Scientist: The target is a DUF6876 domain-containing protein from Dyadobacter: MYTDGIKYVAQKAGAYWLIDEITFQQYHPRIKNEEFQVWTLKVDLERSTAVVTCDDGNGRILFTKPIGYTDFPLKEIKIYVVDNVILLPSEY

The starting nanobody, numbered sequentially, is: QVQLVETGGGLVQAGGSLRLSCATSGFSDRVLETGWYRQAPGKERELVASIDANGKINYADSVKGRFTISRDNAKNTISLEMNSLKPDDTAVYYCNIVTLEGDIEENWGQGTQVTVSS

Backbone model:
């Protein structure tokens, strides 16, 4: 489940793949059991590479995945998952 | 804070052409979408054309084939080339930029009048 704000960002920046990745990772109990998750995509716009991370909001890294290629057009996006809802930090 | 200034409006006869320009104080790598909207007296503001962060362009059906939107990041401008103008195109035209700076923010220009006479 995700907000209208997340839908807008996914549509306008071509980020449905990121939403799919976040959703897929909820199958892992270590991630799913965290009621508050901070997902960060950091993009090297010059190399078209990125890293996805998930932390618990307190510095504990739960997941990290290098992305070999992305054309995501922003250098960084931060997304929260709270009680199984994917939302922007401003929507929390 | 993004500042937007529209220019290029005016009075033109039906069948004529105009080119609108939107000067911005700067594009950032956080722009999700840019576009042109218009509002005729007594009507709601409506989308005319937009370009998203991936370069996908959308046009209102009423302007397809007649209007062309373009974006120049080096010059920080958004342009709307309007051809085959009709009296129904008469409106105030607004430039719009949507950014993600921790939050989704909409930024609007002051508008420029386009009047198409019969």

Colleague: Every structure and effect on binding here is computed, not measured.

Scientist: The first candidate is p.Arg30Tyr/p.Ala53Ser. The nanobody's Arg30 grazes target Leu74 and Glu76, while Ala53 rests on Pro73 and hydrogen-bonds with Lys12, backbone to backbone. What happens?

Colleague: It ranks worse than the start, which remains the reference. Tyr30 meets target Lys75 and Ser53 adds a hydrogen bond to Lys12's backbone, but binder Ile104 loses target Gly5. The contacts don't clearly explain the decline.

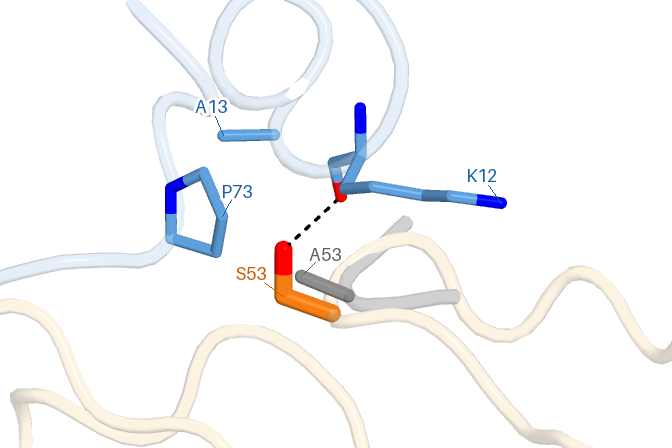
Close-up of p.Ala53Ser with the old side chain gray, the new one orange, and target Lys12, Ala13 and Pro73 blue. The close-ups each come from a single predicted structure, whose polar contacts are dashed; the discussion ignores those that don't recur across predictions.

Scientist: What about p.Val31Trp/p.Leu32Val/p.Glu33Thr/p.Ile104Glu? Val31 brushes target Leu74, Leu32 and Ile104 cover Tyr8 and Val9, and Ile104 also reaches Gly5 and Leu88. Glu33 hydrogen-bonds to Tyr8 and forms a salt bridge with Lys12.

Colleague: Predicted affinity is far lower, with no reliable placement of the nanobody. Losing the salt bridge and putting a charge against a nonpolar patch could both hurt.

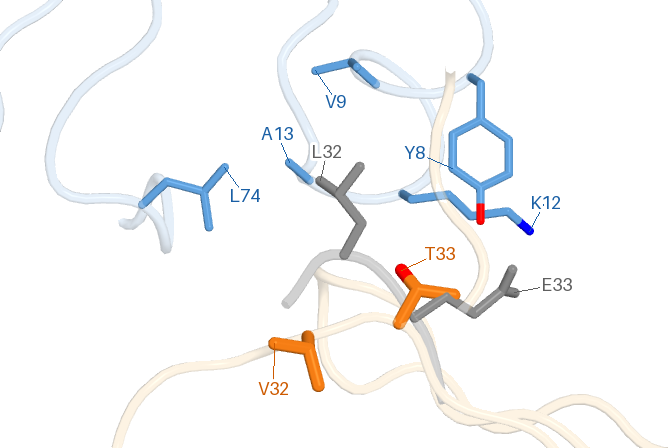
Substitutions p.Leu32Val/p.Glu33Thr overlaid on the reference pose near target Tyr8, Val9 and Lys12.

Scientist: And p.Asp29Tyr/p.Arg30Lys/p.Val31Ile/p.Leu32Tyr, all in CDR1? Asp29 lies against target Lys75, residues 30 and 31 skim Leu74, and Leu32 sits on the Tyr8–Val9 helix.

Colleague: This is predicted to destabilize the complex greatly, leaving the pose uncertain. Tyr32 may be too bulky, though it isn't tested alone.

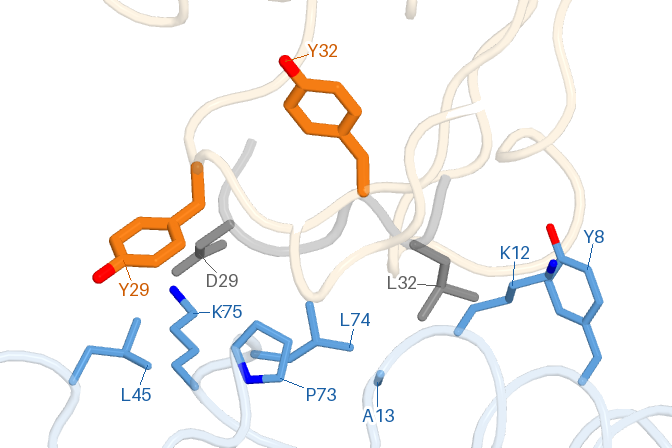
Substitutions p.Asp29Tyr/p.Leu32Tyr overlaid on the reference pose near target Tyr8, Leu74 and Lys75.

Scientist: Then p.Leu32Ile/p.Leu100Ile? Leu32 touches target Tyr8 and Val9, and Leu100, in CDR3, spans Val9, Leu74 and Ile77.

Colleague: The pair is predicted to weaken binding. Ile32 trades Val9 for Lys12, and Ile100 keeps only Ile77. Isoleucine branches closer to the backbone than leucine, so shape probably matters here as well as hydrophobicity.

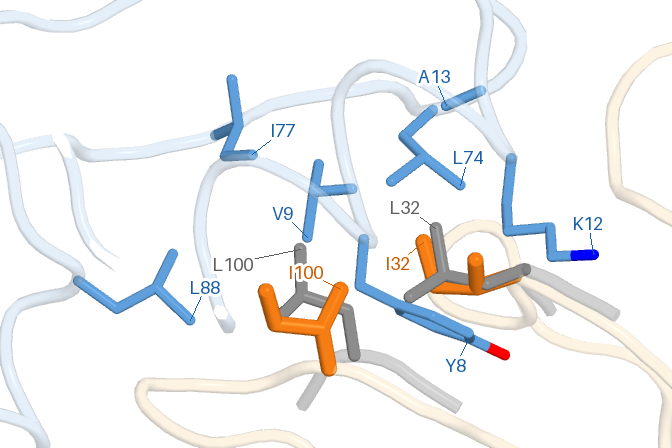
Substitutions p.Leu32Ile/p.Leu100Ile beside target Tyr8, Val9, Leu74 and Ile77.

Scientist: How does p.Asp29Phe/p.Asn54Ala fare? Asp29 contacts target Lys75, and Asn54, in CDR2, contacts Ala13.

Colleague: It ranks about level, so the reference stays. Phe29 finds no lasting partner, while Ala54 keeps Ala13 and gains a backbone hydrogen bond with Lys12. Either both substitutions matter little or they cancel.

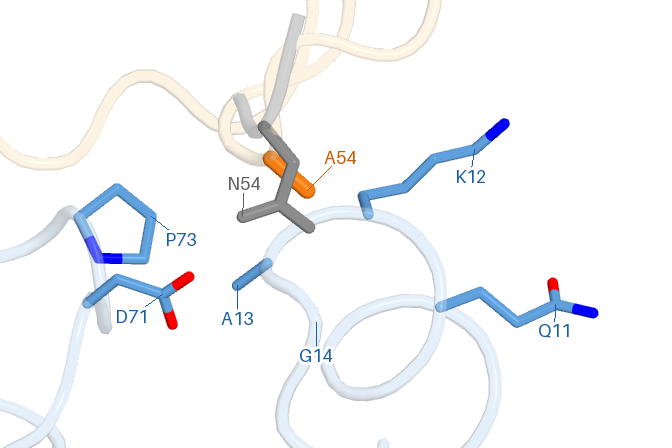
Substitution p.Asn54Ala beside target Lys12, Ala13 and Gly14.

Scientist: Take p.Leu32Gln/p.Asp52Lys. Leu32 covers target Tyr8 and Val9, and Asp52 leans on Lys12.

Colleague: It ranks far worse and has no dependable pose. Gln32 brings a polar amide to a greasy surface, and Lys52 may repel the target's lysine.

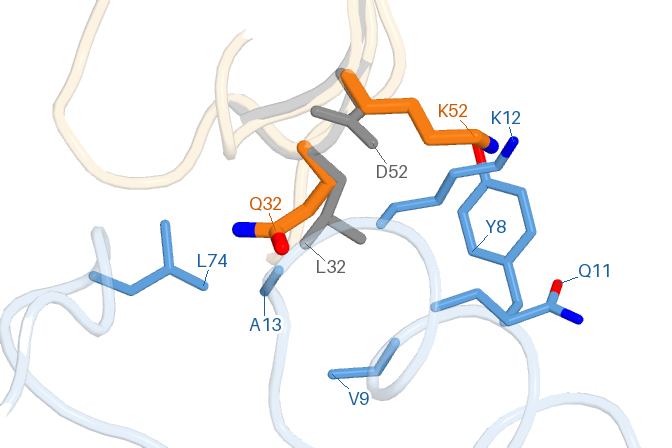
Substitutions p.Leu32Gln/p.Asp52Lys overlaid on the reference pose near target Tyr8, Val9 and Lys12.

Scientist: What of p.Arg30His/p.Asp52Gly? Arg30 only brushes target Leu74 and Glu76, and Asp52 lies against Lys12.

Colleague: Predicted affinity is essentially unchanged. His30 grazes Leu74 and Gly52 hardly reaches Lys12, but binder Asn54 now contacts that lysine and hydrogen-bonds with its backbone. The acid at 52 seems dispensable.

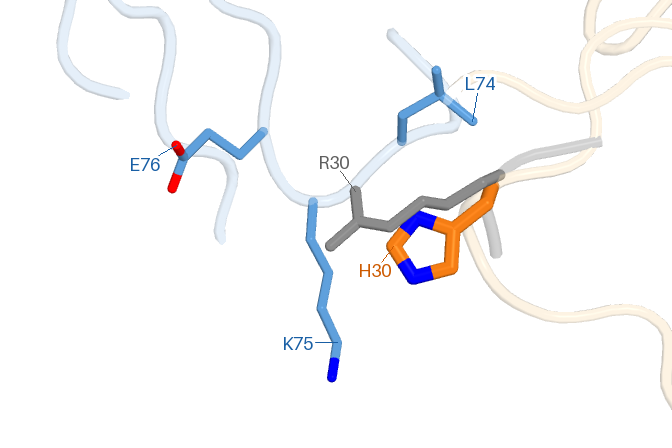
Substitution p.Arg30His beside target Leu74, Lys75 and Glu76.

Scientist: Next is p.Leu100Glu/p.Ile104Ser. Leu100 meets target Val9, Leu74 and Ile77, and Ile104 meets Gly5, Tyr8, Val9 and Leu88.

Colleague: Binding is predicted to weaken sharply, and the arrangement becomes uncertain. A charged side chain and a small polar one probably cannot replace that hydrophobic packing.

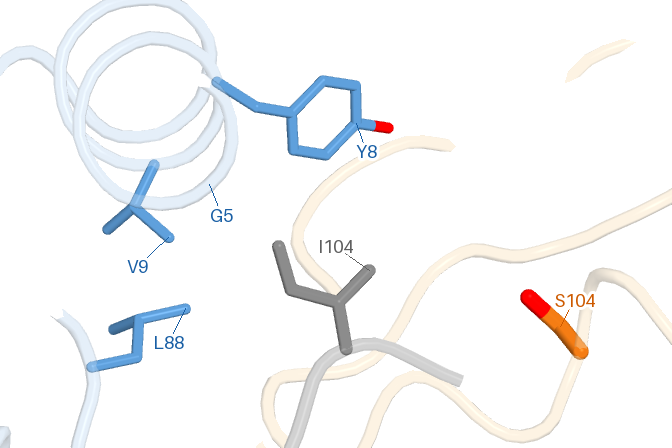
Substitution p.Ile104Ser overlaid on the reference pose near target Gly5, Tyr8, Val9 and Leu88.

Scientist: And p.Asp52Ser/p.Ala53Trp? Both original residues engage target Lys12, and Ala53 also touches Pro73.

Colleague: That ranks far worse, without a trustworthy pose. Since glycine is tolerated at 52, the likelier cause is tryptophan crowding a spot where the backbones approach closely.

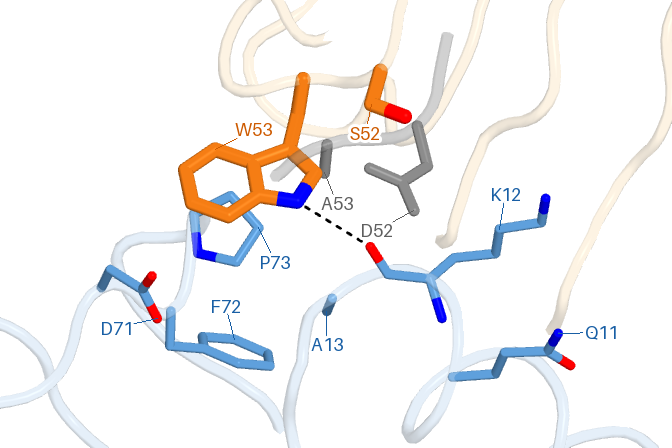
Substitutions p.Asp52Ser/p.Ala53Trp beside target Lys12, Ala13 and Pro73.

Scientist: Consider p.Val98Leu/p.Leu100Met/p.Gly102Phe/p.Ile104Val. Val98 touches target Tyr8, Gly102 skims Ser90, and Leu100 and Ile104 share Val9.

Colleague: The set is predicted to destabilize the complex severely, and no clear pose emerges. All the replacements are nonpolar, which suggests CDR3 also needs a close fit, though no single substitution can be blamed.

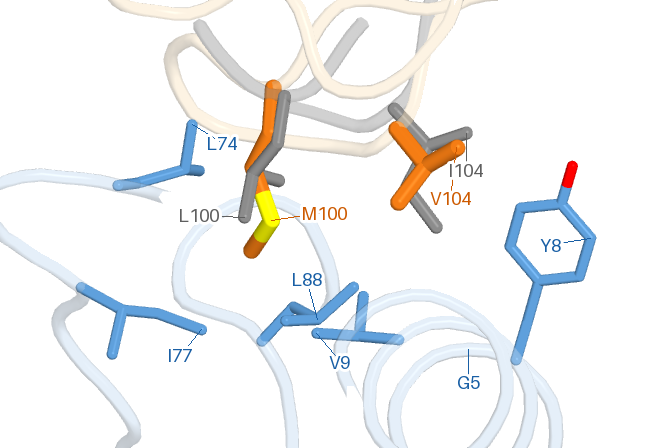
Substitutions p.Leu100Met/p.Ile104Val beside target Tyr8, Val9, Ile77 and Leu88.

Scientist: How about p.Asp29Thr/p.Arg30Lys/p.Asp52Thr/p.Asn54Asp? The original residues touch target Lys75, Leu74 (lightly), Lys12 and Ala13, respectively.

Colleague: The ranking hardly moves. Thr29 shifts to target Leu45, Lys30 grazes Leu74, and Thr52 keeps Lys12. Asp54 hydrogen-bonds to the backbones of Lys12 and Gly14, yet there is no net gain, perhaps because water already serves those groups well.

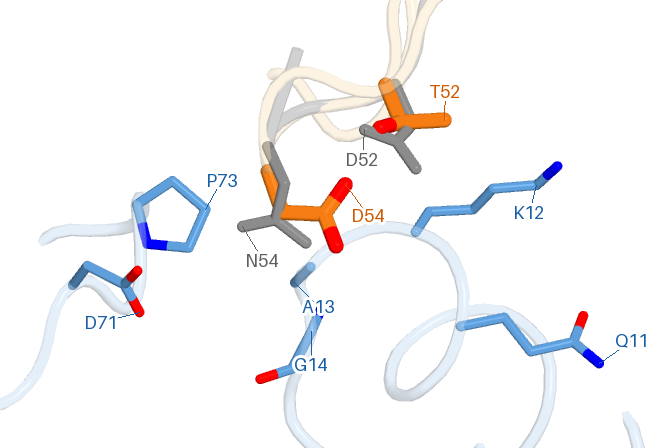
Substitutions p.Asp52Thr/p.Asn54Asp beside target Lys12, Ala13 and Gly14.

Scientist: Now p.Asp29Asn/p.Arg30Leu/p.Leu100Phe/p.Ile104Trp? Residues 29 and 30 lie along the target's Leu74–Glu76 stretch, while Leu100 and Ile104 cover the patch around Val9.

Colleague: Predicted affinity is much lower, and the placement is unreliable. Positions 29 and 30 tolerate other substitutions, so the large CDR3 rings are the more plausible obstacle.

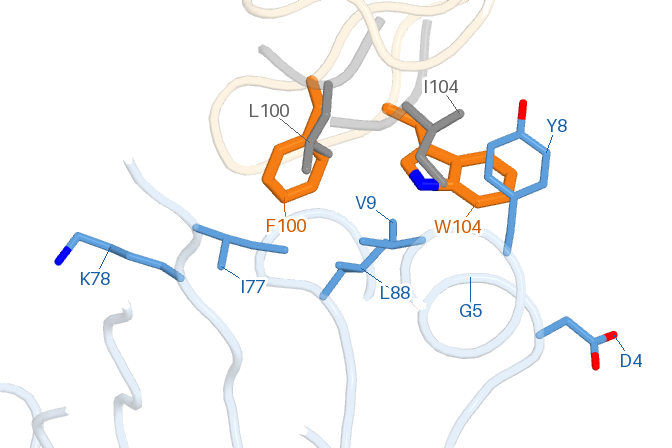
Substitutions p.Leu100Phe/p.Ile104Trp beside target Gly5, Tyr8, Val9 and Ile77.

Scientist: What happens with p.Asp29Asn/p.Leu32Asn/p.Asp52Leu/p.Gly102Leu? Asp29 contacts target Lys75, Leu32 covers Tyr8 and Val9, Asp52 meets Lys12, and Gly102 brushes Ser90.

Colleague: It ranks far below the reference, with the pose unresolved. Losing Leu32's nonpolar contact is a reasonable suspect, although the new leucines could also crowd their surroundings.

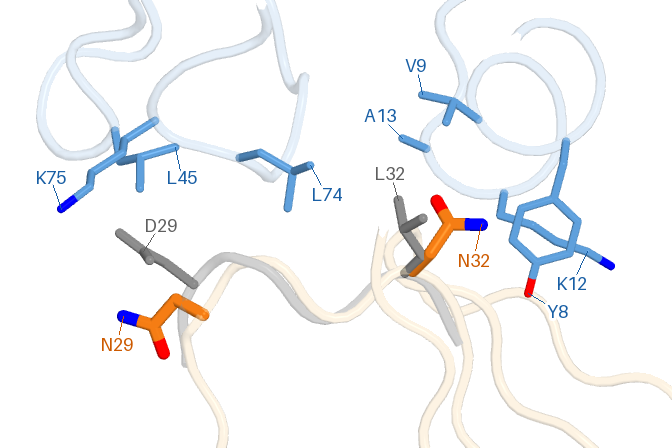
Substitutions p.Asp29Asn/p.Leu32Asn overlaid on the reference pose near target Tyr8, Val9 and Lys75.

Scientist: And p.Asp52Ala/p.Asn54Ala, where Asp52 rests on target Lys12 and Asn54 on Ala13?

Colleague: This is predicted to strengthen binding and becomes the reference. Both contacts survive, and Ala54 adds a backbone hydrogen bond with Lys12. That bond also appears in candidates that rank level, so it isn't the whole explanation. Perhaps the paired methyl groups fit the helix end without the cost of stripping water from polar groups.

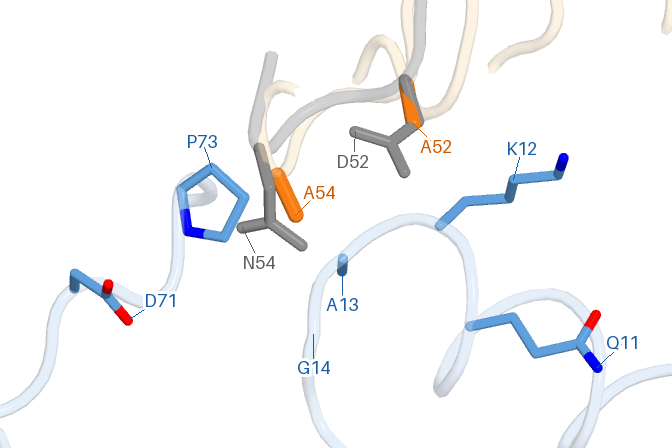
Substitutions p.Asp52Ala/p.Asn54Ala beside target Lys12, Ala13 and Pro73.

Scientist: On that background, what about p.Val31Ile/p.Glu101Gly/p.Gly102Asp/p.Glu106Asp? Val31 grazes target Leu74, Gly102's backbone now hydrogen-bonds to Ser90, and neither glutamate has a steady partner.

Colleague: Predicted affinity is higher, so all four are carried into the new reference. Asp102 rests against target Pro89 and adds a backbone-to-backbone hydrogen bond with Ser90. Ile31 still grazes Leu74, which binder Leu32 now reaches, while Gly101 and Asp106 make no lasting contact. CDR3 may sit better, but the credit belongs to the set.

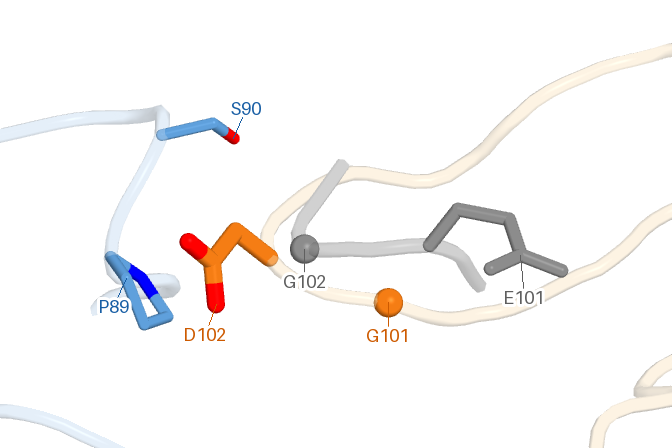
Substitutions p.Glu101Gly/p.Gly102Asp beside target Pro89 and Ser90.

Scientist: Then p.Leu32Ile/p.Ala52Thr/p.Ala54Gly/p.Leu100Val? Leu32 covers target Tyr8, Val9 and Leu74, both alanines engage Lys12, Ala54 also touches Ala13, and Leu100 spans Val9, Leu74 and Ile77.

Colleague: It is predicted to weaken binding greatly, so the reference holds. Ile32 slides from Tyr8 and Leu74 toward Lys12 and Ala13, and Val100 retains only Val9. Thr52 still touches Lys12, but residues 53 and 54 lose their backbone hydrogen bonds to it. The hydrophobic packing and the CDR2 grip both appear to loosen.

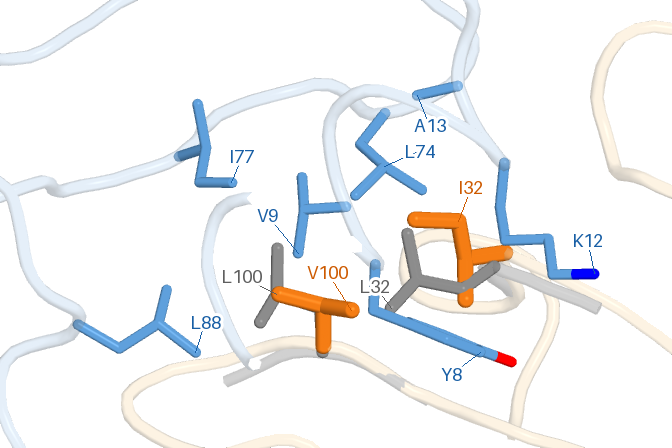
Substitutions p.Leu32Ile/p.Leu100Val beside target Tyr8, Val9, Leu74 and Ile77.

Scientist: Which design comes out best overall?

Colleague: The one carrying p.Val31Ile/p.Asp52Ala/p.Asn54Ala/p.Glu101Gly/p.Gly102Asp/p.Glu106Asp. It ranks far better than the start and has a confidently predicted interface: QVQLVETGGGLVQAGGSLRLSCATSGFSDRILETGWYRQAPGKERELVASIAAAGKINYADSVKGRFTISRDNAKNTISLEMNSLKPDDTAVYYCNIVTLGDDIEDNWGQGTQVTVSS

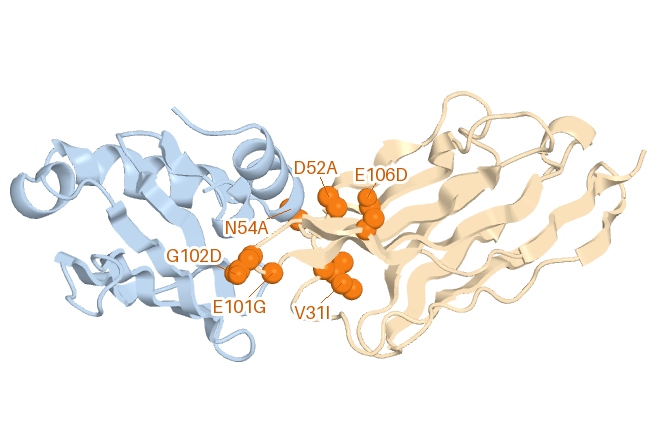
The final complex, with the target pale blue, the nanobody pale orange and side chains differing from the start as orange spheres.

Scientist: So what does this target want from a binder?

Colleague: The predictions favor closely fitted aliphatic side chains on the target's Tyr8, Val9, Leu74, Ile77 and Leu88, supplied by binder Leu32, Val98, Leu100 and Ile104. Every candidate altering these ranks worse, though always with several substitutions at once.

Around target Lys12, they favor keeping binder Glu33 for the salt bridge and its hydrogen bond to Tyr8, with alanines at 52 to 54 and close backbone contact. At target Pro89 and Ser90, the best design uses Asp102's backbone and Asp103 for hydrogen bonds. Binder positions 29 and 30 look more permissive.

They argue against polar, charged or bulky aromatic replacements in the hydrophobic core, isoleucine or valine in place of its leucines, a large residue at 53, and probably a positive charge facing Lys12.